Client: The target is CutA, a divalent-cation tolerance protein from the Bacteroidota/Chlorobiota group, possibly just one domain of it.

Target sequence: MGTEFILVLTTIEKYLNAVQIAKVLIAEKLAACCTILQNATSFYEWQGALEDRKENVLLIKTTKVKFEALRNRIVELHTDKVPEIISVKIDDGLKEYLSWVEATTM

Starting antibody Fv: VH: QVQLKQSGPGLVAPSQSLSITCTVSGFSLSEYSVSWVRQPPGKGLEWLGVIEFDGSTDYNSALKSRLTISKDNSKSQVFLKMNSLQSEDTARYYCASSIGLYTMMSYWGQGTSVTVSA VL: DVLMTQSPLSLPVSLGDQASISCRSSQSLVRPRRATFLEWYLQKPGQSPKLLIYKASNLKSGVPNRFSGSGSGTDFTLKISRVEAEDLGVYYCFQSTDYPATFGGGTKLEIK

Where does it sit?

Consultant: The modelled site spans helices, strands and loops. The heavy chain meets the helix from Leu16 to Lys23, while the light chain's CDR-L1 reaches Tyr44, Arg53, Glu55 and the loop from Thr79 to Lys81. H: and L: mark the antibody's heavy and light chains, each numbered sequentially; unprefixed residues are the target's. All structures and binding outcomes here are computed, not measured. Each trial is compared with the template, the best design so far.

Client: If the template acquires L:Pro32Trp + L:Arg33Val, which way does binding move?

Consultant: Sharply downward, by prediction. L:Pro32 rests on Trp46, and L:Arg33 lies against Tyr44, Trp46 and Arg53 while forming salt bridges with Glu55 and Asp80. Valine cannot supply those bridges, but the variant has no reliable pose, so its contacts are unknown.

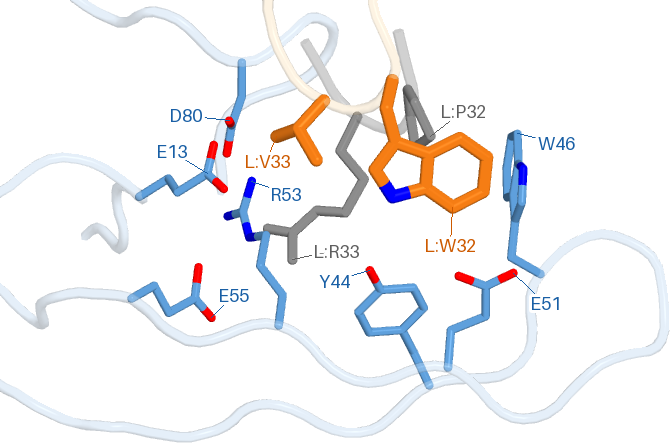
L:Pro32Trp + L:Arg33Val near Trp46, Glu55 and Asp80, with old side chains gray, new ones orange and target residues blue. These views use one predicted model apiece and draw its polar contacts as dashes; the text goes by what most predictions agree on, which may be fewer bonds.

Client: Would it bind better or worse after L:Pro32Arg + L:Ala35Thr?

Consultant: Worse, the prediction says. In the template, L:Ala35 makes a backbone-to-backbone hydrogen bond with Thr79. A branched threonine might crowd it, or losing proline might loosen the loop, but the pose is too uncertain to tell.

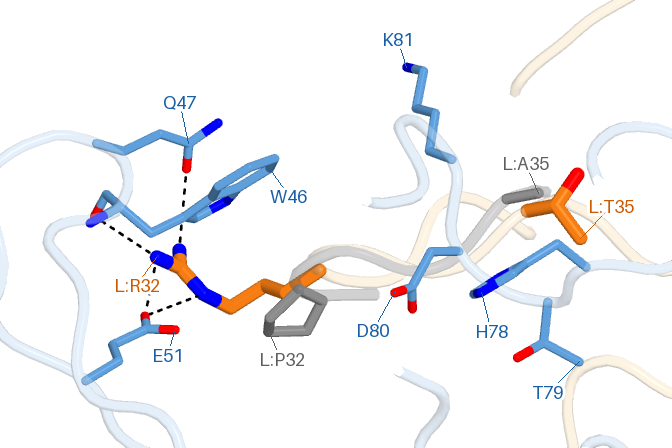
L:Pro32Arg + L:Ala35Thr beside Trp46 and Thr79.

Client: What's the outcome of H:Glu31Leu + H:Ser33Gly?

Consultant: A predicted improvement, making this the template. H:Glu31 only leans on Lys23; leucine covers Lys23 and Val24, and its backbone hydrogen-bonds to Gln20. A nonpolar side chain plausibly suits valine and the lysine's hydrocarbon stem. H:33 has no steady contact either way, though glycine could contribute indirectly. Elsewhere, H:Tyr102 leaves Asn17, L:Pro32 eases off Trp46, and L:Arg34 approaches the like-charged Lys14.

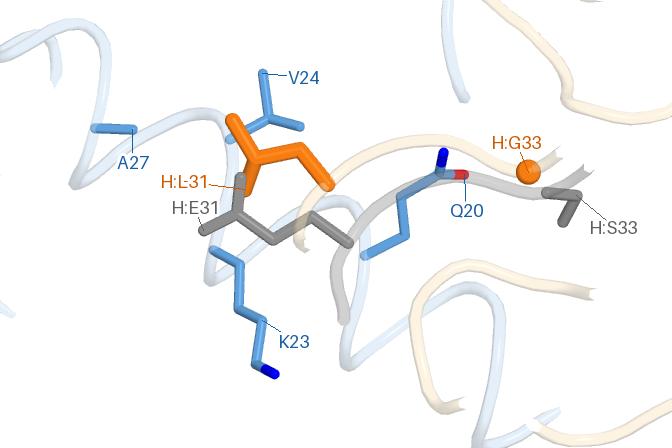
H:Glu31Leu + H:Ser33Gly with Gln20, Lys23 and Val24.

Client: Where does H:Phe53Met + L:Arg33Tyr take binding?

Consultant: Far down, computationally. H:Phe53 covers Leu16, Val19, Gln20 and Lys23, whereas methionine keeps only Leu16 and Gln20. Tyrosine sits against Tyr44 and Trp46 and hydrogen-bonds to Glu51, but gives up both salt bridges. Either loss could be responsible.

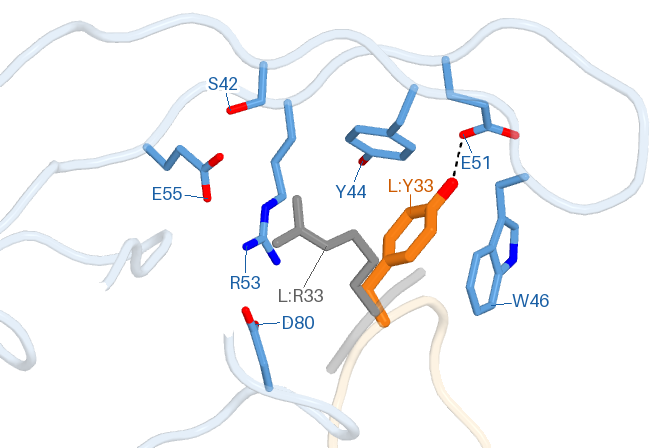
L:Arg33Tyr among Tyr44, Trp46, Glu51, Glu55 and Asp80.

Client: Is it better or worse with H:Leu31Phe + L:Arg33Gly?

Consultant: Much worse, as modelled. Phenylalanine trades Val24 for Ala27. Glycine retains L:33's backbone bond to Lys81 but loses every side-chain interaction. New CDR-H3 contacts with Asn17, Glu76 and Leu77 apparently cannot compensate.

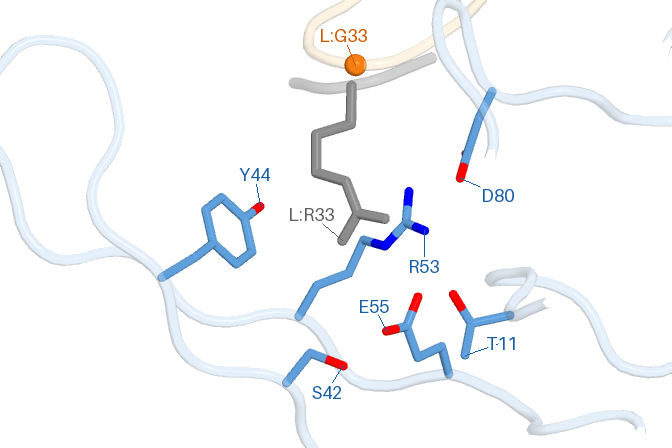
L:Arg33Gly with Tyr44, Arg53, Glu55 and Asp80.

Client: What comes of H:Phe53Glu + H:Ile99Asp?

Consultant: A large predicted reduction. Glutamate holds only Gln20 of the ring's former partners, and a charge is probably ill suited to Leu16 and Val19. Aspartate keeps H:99's backbone bond to Arg73 without gaining a salt bridge.

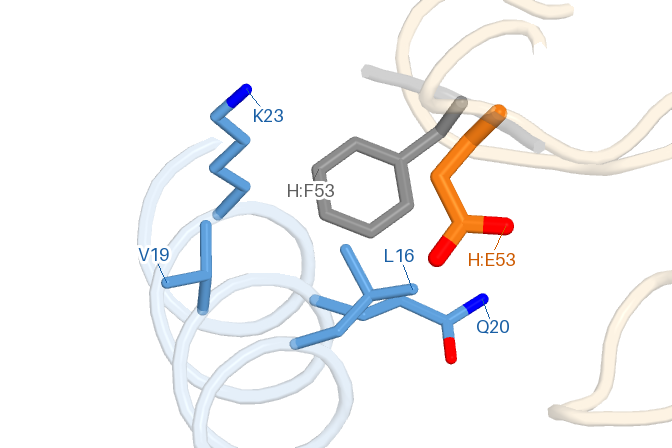
H:Phe53Glu facing Leu16, Val19, Gln20 and Lys23.

Client: Suppose the template takes H:Ser30Gly + L:Phe37Trp. Which direction?

Consultant: Downward, the model suggests. H:30 grazes Lys23 and L:37 rests on Thr79 both before and after, so the contacts don't explain the drop.

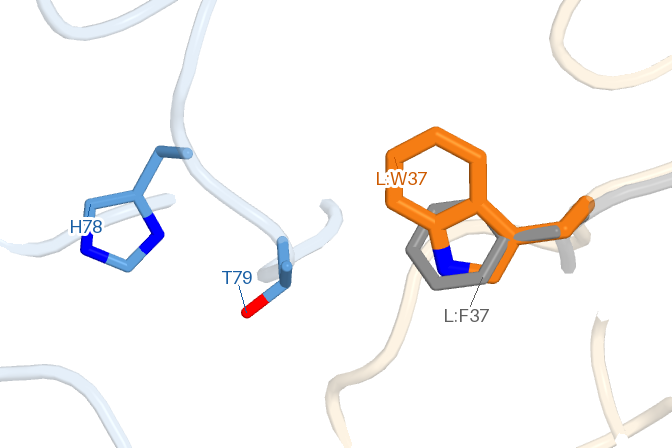
L:Phe37Trp next to His78 and Thr79.

Client: Better or worse after H:Ser56Val + L:Pro32Asp?

Consultant: Predicted to be worse. Valine loses serine's faint touch on Leu16. Where proline only brushes Glu51 and Arg53, aspartate puts a negative charge near Glu51, so repulsion is a plausible cause.

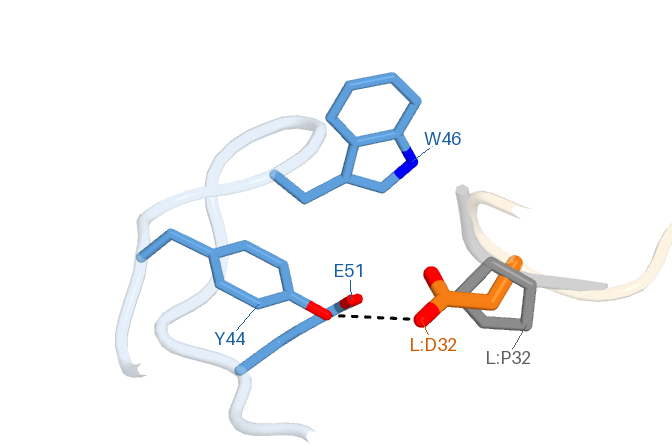
L:Pro32Asp near Trp46 and Glu51.

Client: What's the result of H:Ser30Asn + H:Leu101Val?

Consultant: No meaningful shift is expected, so the template stays. Asparagine skims Lys23 as serine does. Valine keeps leucine's light contact with Glu76 and Leu77 but no longer reaches Thr79. Such marginal contacts probably contribute little.

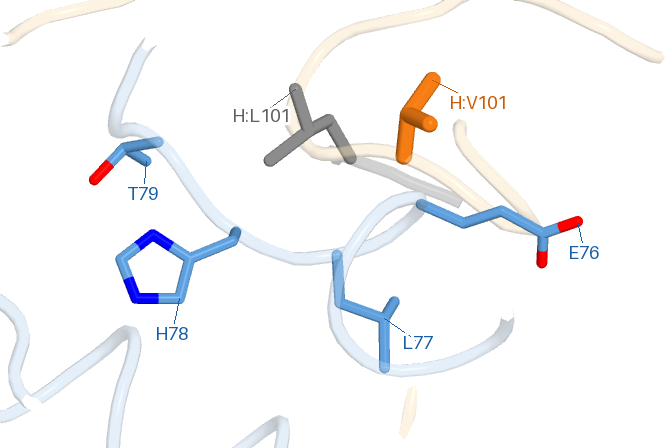
H:Leu101Val alongside Glu76, Leu77 and Thr79.

Client: With H:Tyr32Phe + H:Ser106Gln, how does binding move?

Consultant: Upward, by prediction, and both substitutions enter the template. The ring stays on Val24, while removing its hydroxyl costs a hydrogen bond to Arg73. Neither residue at H:106 steadily touches the target. That bond seems dispensable, but the contacts leave the gain unexplained.

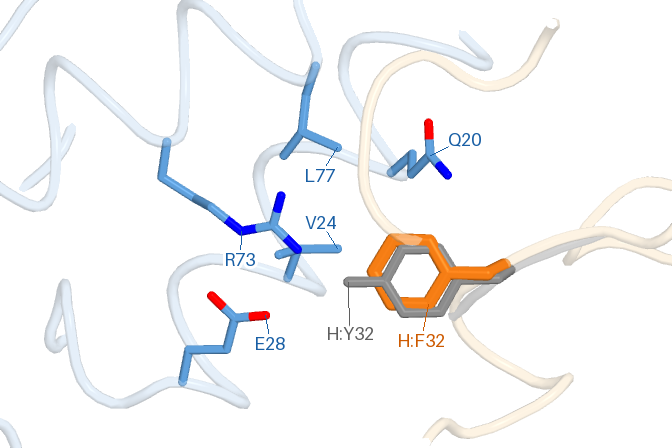
H:Tyr32Phe with Val24 and Arg73.

Client: Would H:Gly100Ala + L:Leu59Arg make it better or worse?

Consultant: Neither; predicted binding is similar, and the template is unchanged. Alanine settles against Glu76, where glycine only skirts Arg73, Glu76 and Leu77. L:59 has no steady contact in either form.

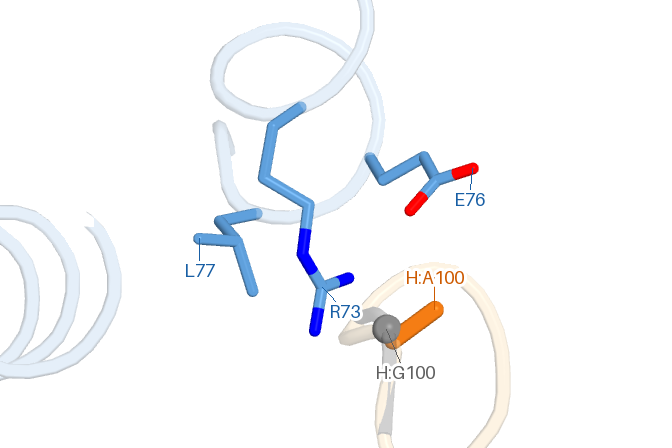
H:Gly100Ala near Arg73, Glu76 and Leu77.

Client: What's the effect of H:Tyr102Glu + L:Arg33Met?

Consultant: A computed reduction. Glutamate exchanges tyrosine's packing on Thr79 for a hydrogen bond to Gln20. Methionine preserves the contacts with Tyr44, Arg53 and Lys81, but loses Trp46 and the salt bridges. A long side chain without the charge seems insufficient, though H:102 may share the blame.

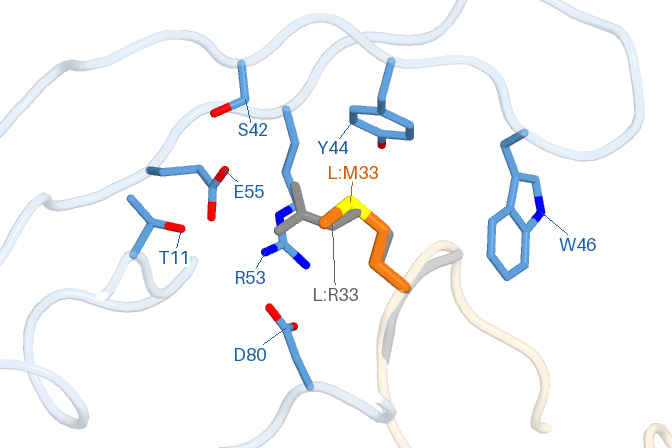
L:Arg33Met among Tyr44, Arg53, Glu55 and Asp80.

Client: If the template gets H:Ile99Ser + L:Arg34His, where does binding go?

Consultant: Down, as predicted. Serine maintains the backbone bond to Arg73. Histidine removes the like-charge pairing with Lys14 and hydrogen-bonds to Glu13. That looks favorable, so the contacts don't account for the loss.

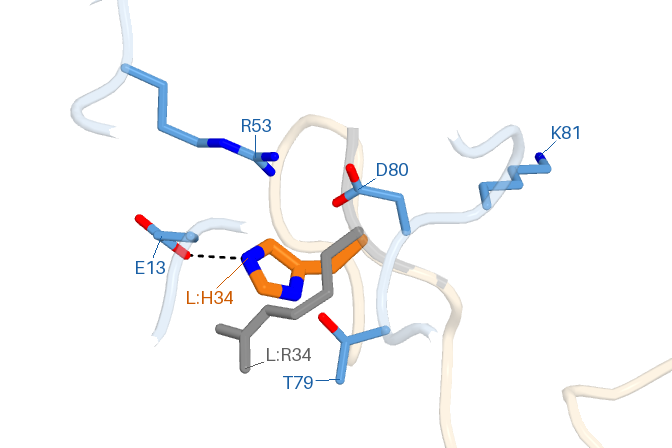
L:Arg34His near Glu13 and Thr79.

Client: Does it fare better or worse with H:Phe53Trp + L:Arg34Phe?

Consultant: Worse, in the model. Tryptophan covers Leu16, Val19 and Gln20, as phenylalanine does in this template, and adds Lys23. At L:34, the ring lies on Glu13 and Thr79 in place of a charge near Lys14. The added packing brings no net benefit, for reasons the contacts don't reveal.

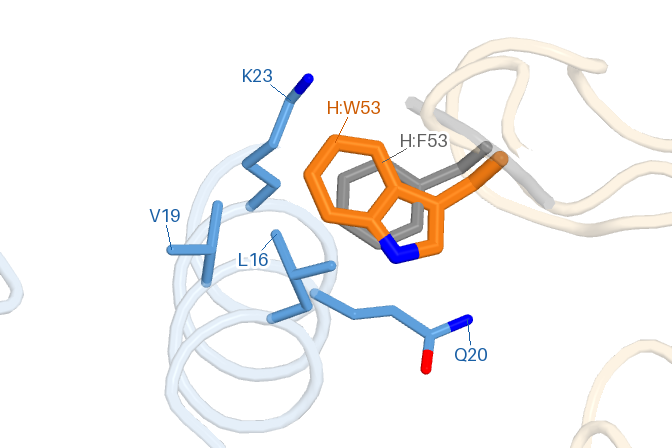
H:Phe53Trp against Leu16, Val19, Gln20 and Lys23.

Client: What's the outcome of L:Pro32Lys + L:Thr97Leu?

Consultant: An expected improvement, and the pair is kept. Proline only grazes Trp46, Glu51 and Arg53; lysine hydrogen-bonds to the backbone of Asp52, and its own backbone bonds to Arg53. L:Arg34 gains a salt bridge with Glu13 and packing on Thr79, while L:Arg33 leaves Trp46. The loop may simply seat better, although L:97, with no steady contact before or after, could help indirectly. Charge alone is an unlikely explanation, since the variant with arginine at L:32 loses ground.

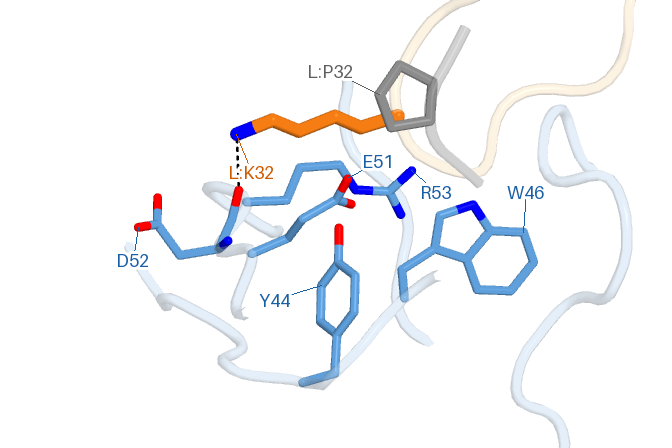
L:Pro32Lys with Glu51, Asp52 and Arg53.

Client: Which design is best overall?

Consultant: That one, carrying H:Glu31Leu + H:Tyr32Phe + H:Ser33Gly + H:Ser106Gln + L:Pro32Lys + L:Thr97Leu. It is predicted to bind far better than the start, with a confidently modelled interface.

Final sequence: VH: QVQLKQSGPGLVAPSQSLSITCTVSGFSLSLFGVSWVRQPPGKGLEWLGVIEFDGSTDYNSALKSRLTISKDNSKSQVFLKMNSLQSEDTARYYCASSIGLYTMMQYWGQGTSVTVSA VL: DVLMTQSPLSLPVSLGDQASISCRSSQSLVRKRRATFLEWYLQKPGQSPKLLIYKASNLKSGVPNRFSGSGSGTDFTLKISRVEAEDLGVYYCFQSLDYPATFGGGTKLEIK

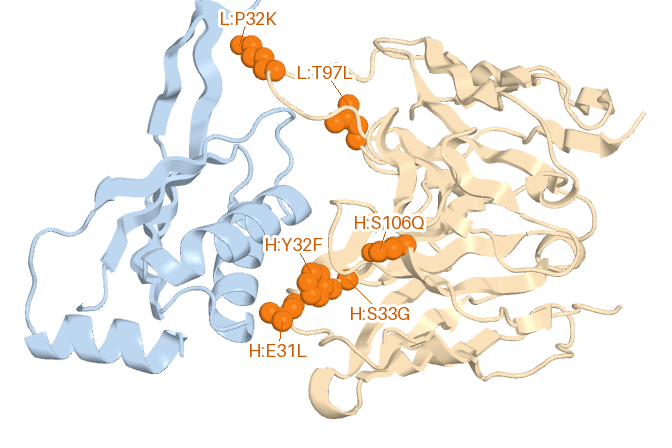
The whole final complex, with the target pale blue, the binder pale orange and side chains that differ from the start as orange spheres.

Client: So what does this target want?

Consultant: Every trial pairs substitutions, so credit for any one is inferred. Along the helix from Leu16 to Val24, the predictions favor nonpolar side chains: leucine at H:31 and phenylalanine at H:32 and H:53.

In CDR-L1 they favor lysine at L:32 bonding to Asp52's backbone, arginine at L:34 pairing with Glu13, and especially arginine at L:33 bridging Glu55 and Asp80, despite nearby Arg53. H:Tyr102 and L:Phe37 cover Thr79, while backbone bonds link L:33 to Lys81, L:35 to Thr79, H:99 to Arg73 and H:101 to Glu76.

They argue against replacing L:Arg33, L:Arg34 or H:Phe53, placing an acid beside Glu51, and assuming that a larger ring means a better fit.